User: The target is a site-specific integrase from Ralstonia solanacearum: MNKFLDGEIVLCTHDDGESELKAGQPSFFIETGNDATVFEEPTLFLDQEFASAGATPSRHTWAAAGQALKTWFQYLQAIEKDWSAATAQDRIDYRDAYLNAISPRTGQAYEASTVAARMSVIRAFYVYARASDWYHGDVGLTRSAEVLHS

The starting design is an 81-residue minibinder: MSEVLKKRLEKMIKEIDELIEKQSKRSNESILDQLKRLKEEAERFYRGWNSEGGITELFELMREFRLLKRQVEEEEEEEEQ

A model of the two together, with the target as the first chain:
């Protein structure tokens, strides 16, 4: 059984005083049947990148980053790919899937700026995962700025 | 429409058809009924694909199929032991 592929990705936010996490800080869980386990890698990433910085991010910044990662993991589940096996092409295909989709909330296409922001969060997660030795691939971590130097 | 997701859905429909044929030979009526329902929903998505409320529901449909496929595989392994 692969918990990531077979589970439901659950994003939770905390109220003040419910845990050691700050109010509005997201946590990820993977639910399989009656079992739920903490999805540590994205949870630690969000804690490290947003809560541990010198200034506490707003709840909206955390929520947006959490949602970006949730939609990314759901996409990977749909193509039957573990998050640690993701490639640069997968990230490009994720972008295209959402740019070609209509938001059910608005009845309009997802804005390119929203999709771009989500792509940036995904990239940052994999930078963190690689630095943490959880991930050994490349989802397109080389910046376009390298093109500007040539 | 995303060509990657459309191709995954086409593959899923083909896999459902293969499992329906297999389960018909084994007379597994409960799983057969579930597969037939999944096929109808998958074909509805494929033929009427639009983004209106669809991408999240598509992910849920694909997950349902993966779980049912796993159940079929586990039952086949148990019967062979």
């Amino acid at each position: 059984m692969n918990k990531f592929l077979d589970g439901e990705i659950v994003l939770c936010t905390h109220d003040d005083g419910e845990s050691e996490l700050k109010a509005g800080q997201p946590s990820f869980f993977i639910e399989t049947g009656n079992d739920a386990t903490v999805f540590e890698e994205p949870t630690l990433f969000l804690d490290q990148e947003f809560a541990s910085a010198g200034a506490t991010p707003s709840r909206h910044t955390w929520a947006a980053a959490g949602q970006a990662l949730k939609t990314w993991f759901q996409y990977l589940q749909a193509i039957e790919k573990d998050w640690s096996a993701a490639t640069a092409q997968d990230r490009i295909d994720y972008r295209d899937a959402y740019l070609n989709a209509i938001s059910p909330r608005t009845g309009q296409a997802y804005e390119a700026s929203t999709v771009a922001a989500r792509m940036s969060v995904i990239r940052a997660f994999y930078v963190y995962a690689r630095a943490s030795d959880w991930y050994h691939g490349d989802v397109g971590l080389t910046r376009s700025a390298e093109v500007l130097h040539s | 429409m995303s060509e990657v997701l459309k191709k995954r859905l086409e593959k899923m429909i083909k896999e459902i058809d293969e499992l329906i044929e297999k389960q018909s030979k084994r007379s597994n009526e409960s799983i057969l009924d579930q597969l037939k329902r999944l096929k109808e929903e998958a074909e509805r998505f494929y033929r009427g694909w639009n983004s209106e409320g669809g991408i999240t529901e598509l992910f849920e449909l694909m997950r349902e199929f993966r779980l049912l496929k796993r159940q079929v595989e586990e039952e086949e392994e148990e019967e062979e032991q």

Where is the site?

Model: It centres on a helical surface of the target that includes Q74, Y75, A78, I79, A97 and Y98. Around it lie the target's acidic D6, E8 and E80 and a loop bearing A101, I102 and P104. The binder approaches mainly through helices 1 and 3. Every structure here is predicted, and every binding change is a model's assessment of it, not a measurement.

User: The starting design is the incumbent until a mutant beats it. What do the binder substitutions M1N and R70E do?

Model: Binder M1 grazes target N100, and R70 in helix 3 rests on target D6. Predicted affinity falls sharply. The mutant cannot be placed reliably, so its contacts are unknown. Glutamate may be repelled by D6, though neither substitution is isolated.

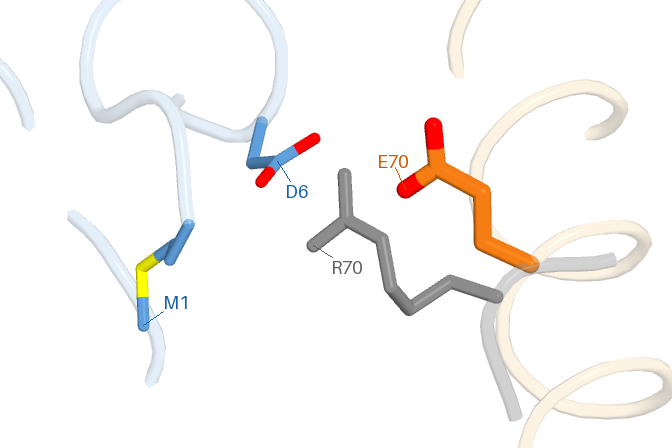
R70E is shown near target M1 and D6, with the old side chain gray, the new one orange and target residues blue. These views use one predicted model apiece and draw its polar contacts as dashes; some don't hold up in repeat predictions, and the text doesn't count them.

User: What about S51L?

Model: Binder S51, in the loop before helix 3, only brushes target I102. The mutant is superior by the score and becomes the incumbent. Leucine finds no lasting partner, and binder R70 leaves target D6, so the contacts do not explain the gain.

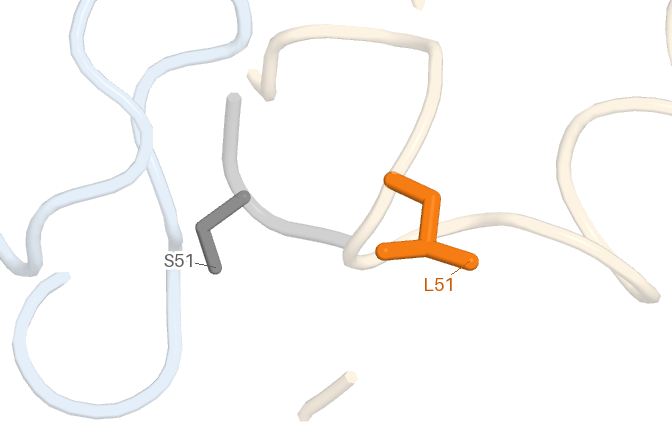
S51L is shown with the old binder laid onto the new pose and no target residue close enough to draw.

User: And T56E with L67R?

Model: Both sit in helix 3, T56 skimming target Q74 and Y98, and L67 skimming target D6. Predicted affinity rises, and both are kept. E56 lies against target P104 and hydrogen-bonds to target Y110, while R67 has no stable contact. Glutamate's longer reach may help, but the credit belongs to the pair.

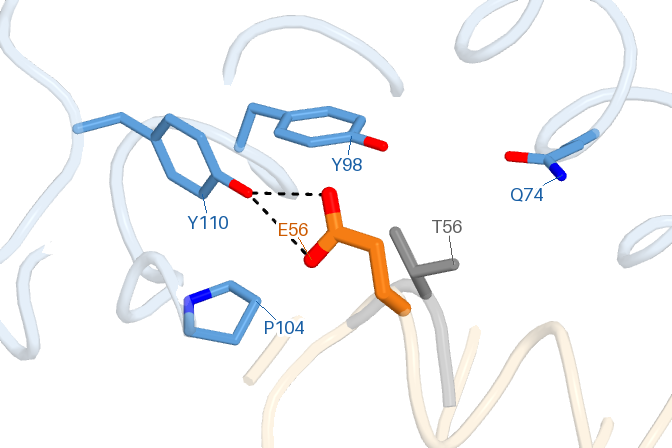
T56E is shown with target Q74, Y98, P104 and Y110.

User: How do R8K and F59L fare?

Model: R8 in helix 1 leans on target I79, hydrogen-bonds to its backbone and forms a salt bridge with target E80. F59 in helix 3 nestles against target Q74, Y75 and A78. This mutant is far inferior by the score. K8 retains the salt bridge without the backbone bond, and L59 no longer reaches A78. Either shorter side chain could be responsible.

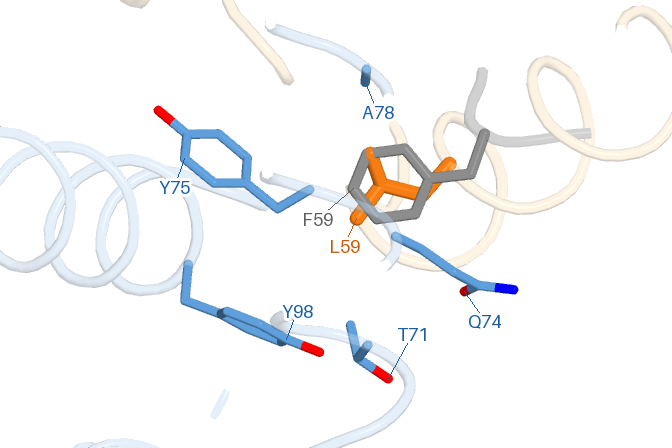
F59L is shown among target T71, Q74, Y75, A78 and Y98.

User: What happens with E52N and E56K?

Model: Binder loop residue E52 grazes target I102, while E56 meets target P104 and Y110. Predicted affinity falls steeply. N52 makes no persistent contact, and K56 keeps P104 but loses the hydrogen bond to Y110. The charge reversal may be the cost, although the substitutions are not separated.

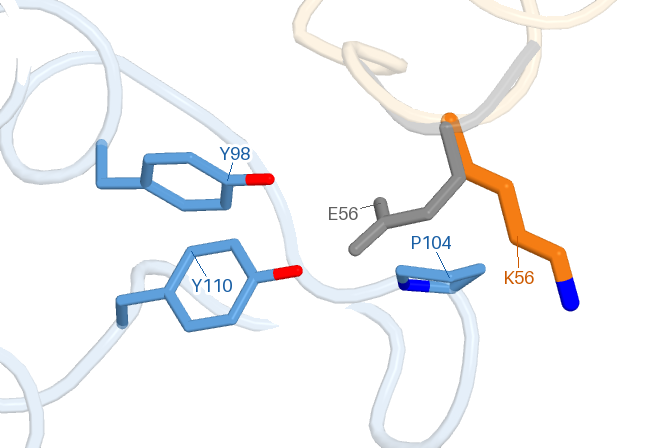
E56K is shown beside target Y98, P104 and Y110.

User: What does R63Q do?

Model: R63 in helix 3 lies against target E8 and forms a salt bridge with it. Predicted affinity rises, making this the incumbent. Glutamine still touches E8 without the charge pair, and binder R70 now meets target T32. The salt bridge seems dispensable, and a smaller side chain may let the helix settle better.

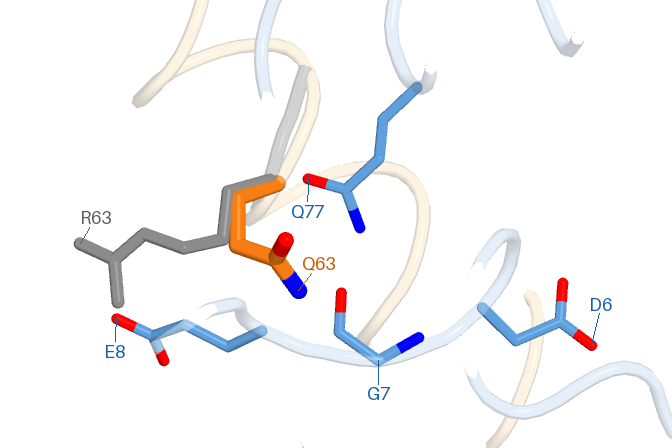
R63Q is shown with target D6, G7, E8 and Q77.

User: And F59H together with R66Q?

Model: Binder F59 covers target Q74, Y75 and A78, and R66, further along helix 3, contacts target D6 and Q77. By the score, the mutant is far inferior. No dependable pose emerges. A polar histidine may suit the largely nonpolar patch poorly, but losing the arginine could also matter.

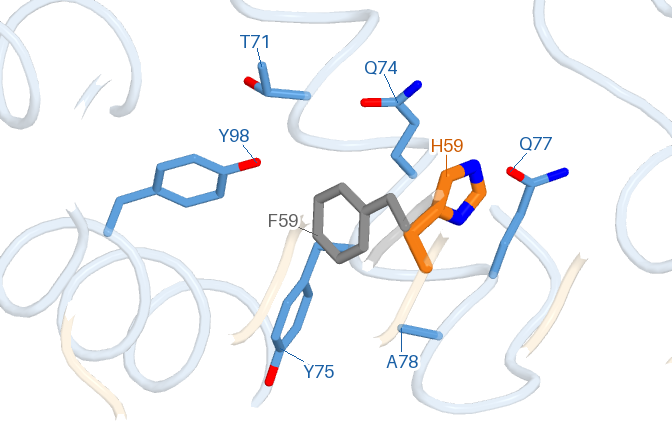
F59H is shown among target T71, Q74, Y75, Q77, A78 and Y98.

User: What about R8K with Q63H?

Model: Binder R8 engages target I79 and E80, and Q63 touches target E8. Predicted affinity falls. H63 adds a hydrogen bond to E8, but K8 again lacks the bond to the I79 backbone, and binder R70 leaves target T32. That backbone bond may matter, though R8K never appears alone.

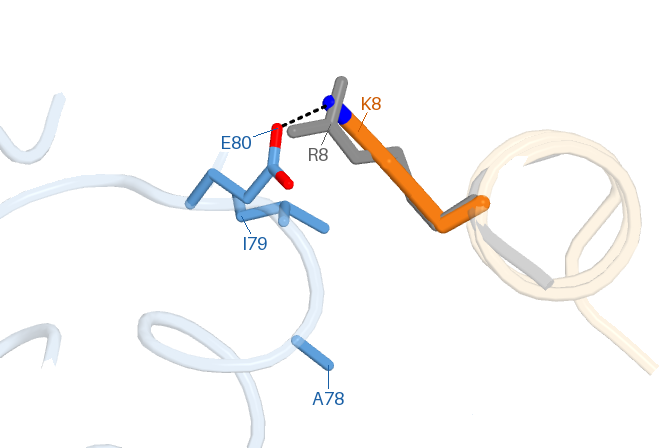
R8K is shown beside target A78, I79 and E80.

User: How does M1S do?

Model: The binder's terminal methionine lightly touches target N100. The mutant is inferior by the score. The backbone of S1 hydrogen-bonds to target D93, and binder V4 reaches target I79, but binder S2 comes off target A97. The exchange appears unfavorable in this setting.

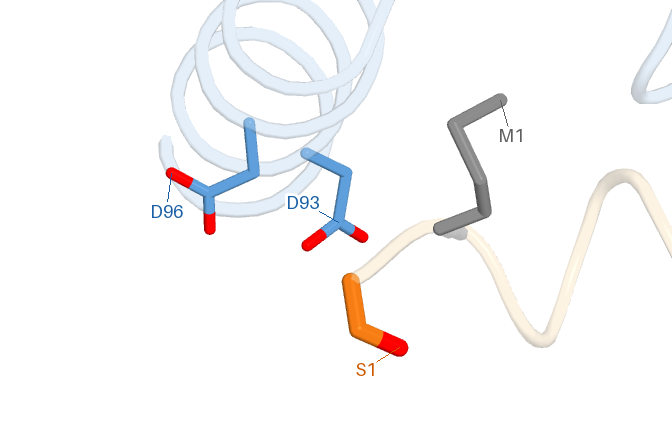
M1S is shown near target D93 and D96, with the old binder laid onto the new pose.

User: And its neighbor, S2I?

Model: S2, at the start of helix 1, sits against target A97. There is a large fall in predicted affinity. Isoleucine contacts target N100 instead, suggesting that a bulky, branched side chain does not fit where serine does.

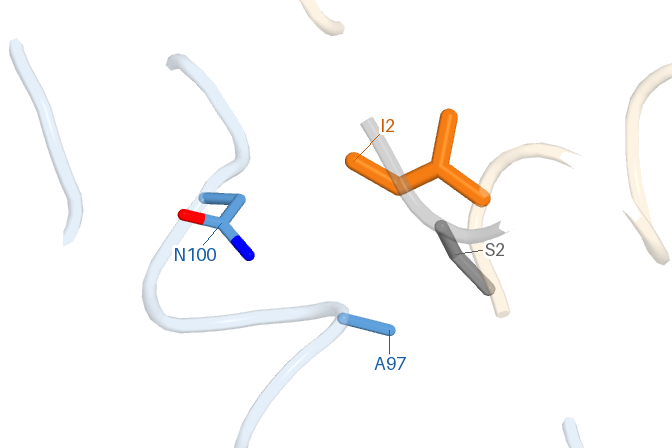
S2I is shown with target A97 and N100.

User: What comes of I55F?

Model: I55 in helix 3 fits against target A97, Y98 and A101. Predicted affinity falls. Phenylalanine keeps those partners and adds target T71, Y94 and Y110. However, binder E56 loses its hydrogen bond to Y110, and binder K11 loses its salt bridge to target E80. The ring probably gains its contacts by disturbing others.

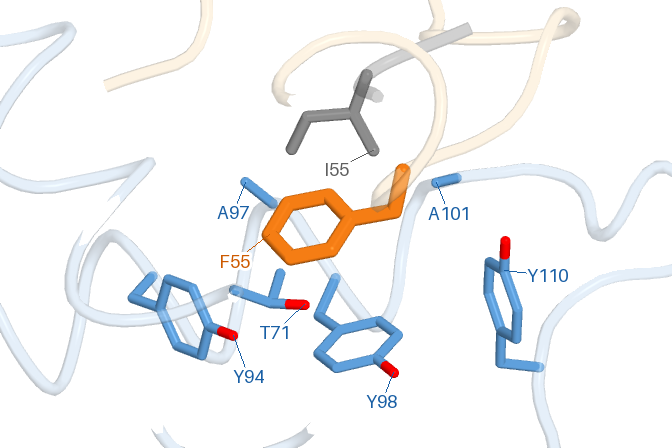
I55F is shown among target T71, Y94, A97, Y98, A101 and Y110.

User: What about G54W with E56L?

Model: Binder loop residue G54 has no regular partner, while E56 hydrogen-bonds to target Y110. The mutant is far inferior by the score, and its placement is too uncertain to assign contacts. Leucine cannot supply that hydrogen bond, and tryptophan may crowd the loop, so either could contribute.

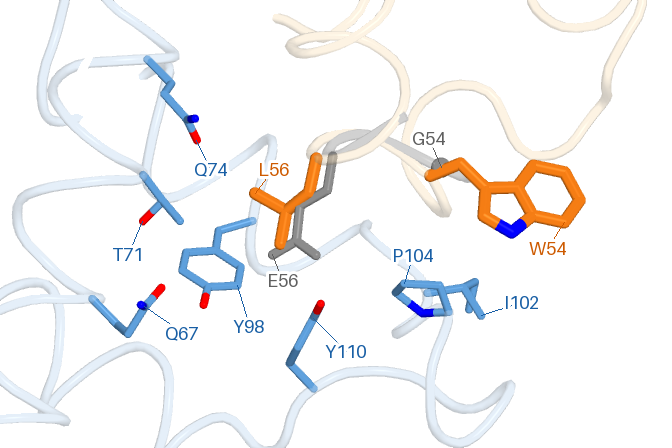
E56L and G54W are shown with target Q67, T71, Q74, Y98, I102, P104 and Y110.

User: And M1S with G53F?

Model: Binder M1 brushes target N100, and G53 in the loop brushes target I102. Predicted affinity rises, and the incumbent takes both. F53 rests on target A101 and forms a backbone-to-backbone hydrogen bond with I102, which binder E52 now contacts too. S1 only skims target Y75 and D93. Since M1S alone is unfavorable, G53F probably supplies the gain by covering the nonpolar target loop.

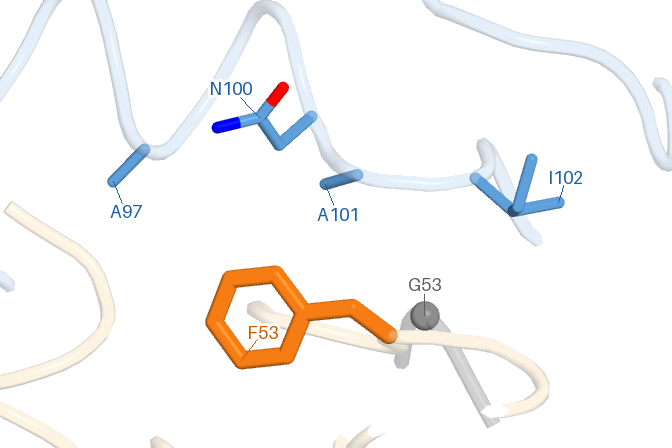
G53F is shown beside target A97, N100, A101 and I102.

User: What does L5W do?

Model: L5 in helix 1 leans on target Y75. The score rates this mutant far inferior. Tryptophan touches target Y75 and A97, but the pose shifts: binder V4 leaves target I79, and binder R8 loses its bond to that residue's backbone. The large ring seems to push helix 1 out of place.

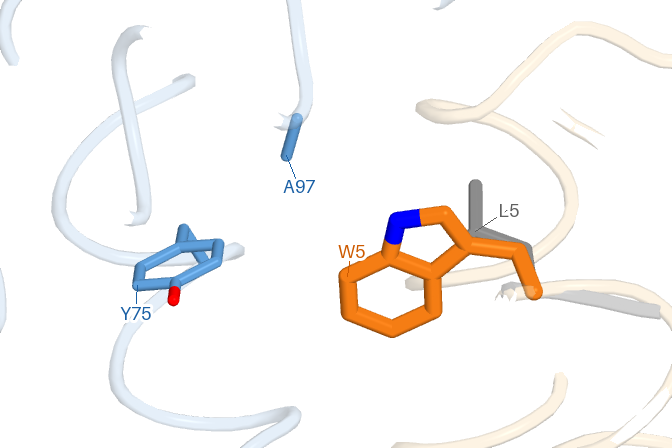
L5W is shown with target Y75 and A97, with the old binder laid onto the new pose.

User: What about F59L by itself?

Model: In the incumbent, F59 contacts target Q74, Y75, A78 and Y98. Predicted affinity falls sharply. Leucine retains only Q74 and Y75, and binder M62, R66 and R70 also lose contacts. New salt bridges elsewhere do not compensate, which suggests that the broad ring seats much of helix 3.

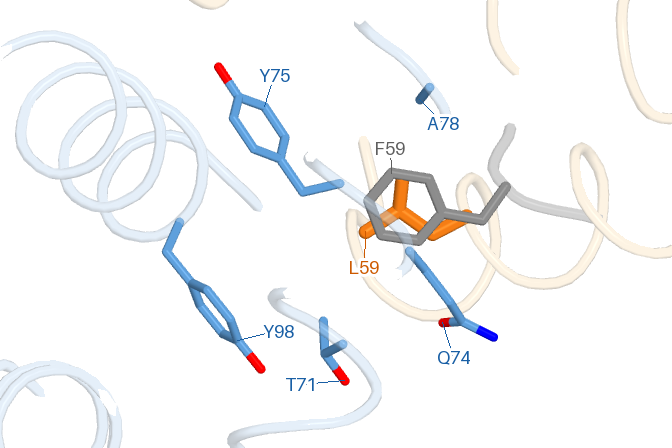
F59L is shown against target T71, Q74, Y75, A78 and Y98.

User: How do R8Y and G54F fare?

Model: Binder R8 has its backbone bond to target I79 and salt bridge to target E80, while G54 grazes target I102. The mutant is superior by the score and replaces the incumbent. Y8 gives up the salt bridge but preserves the hydrogen bond and lies against both I79 and E80. F54 covers target I102 and P104. Aromatic packing plausibly helps, though the share of each substitution is unknown.

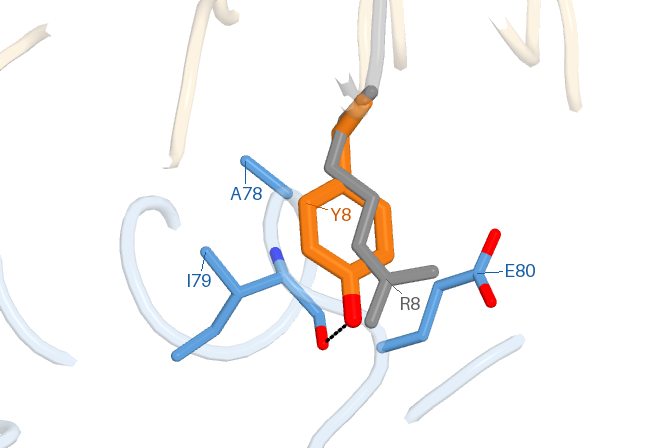
R8Y is shown beside target A78, I79 and E80.

User: And Q63A?

Model: Binder Q63 rests on target E8. Predicted affinity is essentially unchanged, so the incumbent stays. Alanine loses that contact, while binder R67 forms a salt bridge with E8 and binder E60 brings a like charge near it. These effects may cancel.

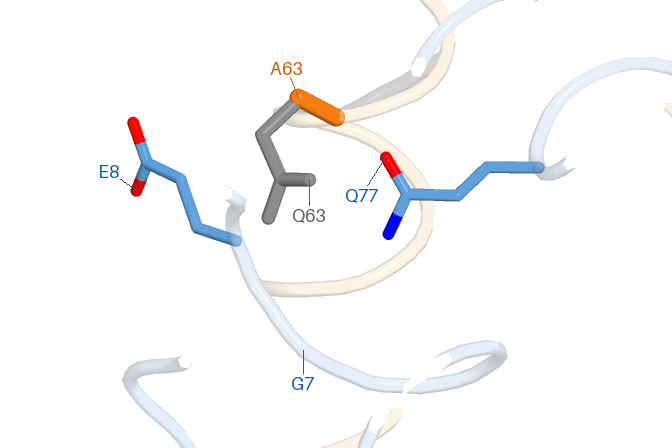
Q63A is shown with target G7, E8 and Q77.

User: What happens with F54S and R70G?

Model: Binder F54 lies over target I102 and P104, while R70 hydrogen-bonds to the backbone of target D6 and touches target T32. The mutant is inferior by the score. Serine scarcely reaches the target loop, glycine has no lasting contact, and binder F59 loses target Y98. Lost packing at either position could explain it, and glycine may also loosen the helix.

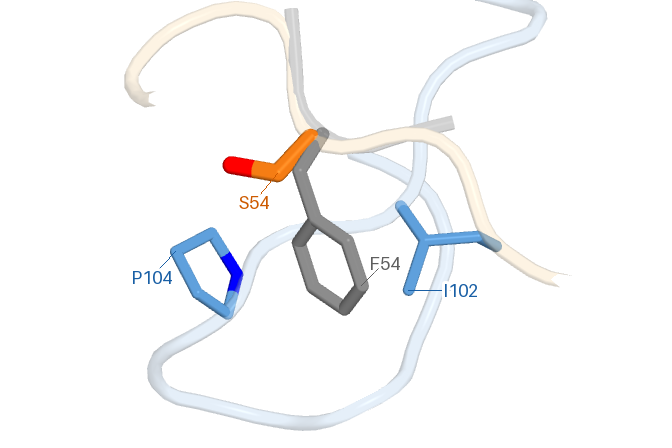
F54S is shown near target I102 and P104.

User: Which design is best overall?

Model: The incumbent carrying M1S, R8Y, S51L, G53F, G54F, T56E, R63Q and L67R is far superior to the start by the score, and its interface is predicted with confidence.

Its sequence is: SSEVLKKYLEKMIKEIDELIEKQSKRSNESILDQLKRLKEEAERFYRGWNLEFFIEELFELMQEFRRLKRQVEEEEEEEEQ

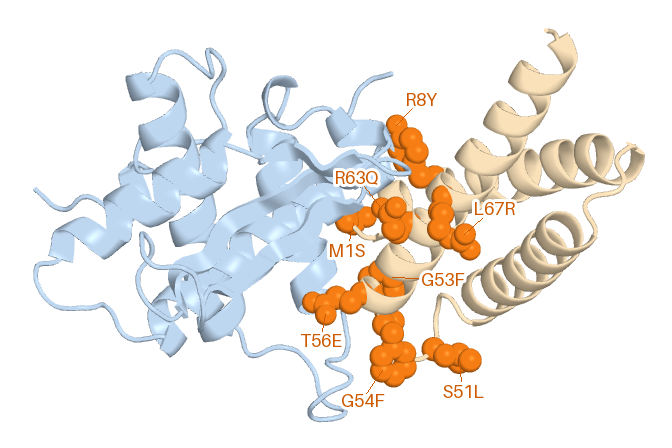
The final complex is shown with the target pale blue, the binder pale orange and side chains that differ from the start as orange spheres.

User: What does this target want from a binder?

Model: The predictions favor a closely fitted nonpolar centre: binder F59 against target Q74, Y75, A78 and Y98, supported by medium-sized hydrophobic side chains at binder L5, I55 and M62. Beside it, they favor phenylalanines at binder positions 53 and 54 over target A101, I102 and P104, with clearer evidence for 53.

At the edges, the favored design uses hydrogen bonds: binder Y8 to the backbone of target I79, binder E56 to a target tyrosine (Y98 in the final complex), and binder R66 and R70 to target Q77 and D6. Binder position 63 needs no charge, and glutamine and alanine do about equally well there.

The predictions argue against leucine at binder position 59 and against added bulk at 2, 5 or 55, even when it brings new contacts. Mutants that replace E56, R66 or R70, or put lysine at 8, also fare poorly, although each carries another substitution that may share the blame.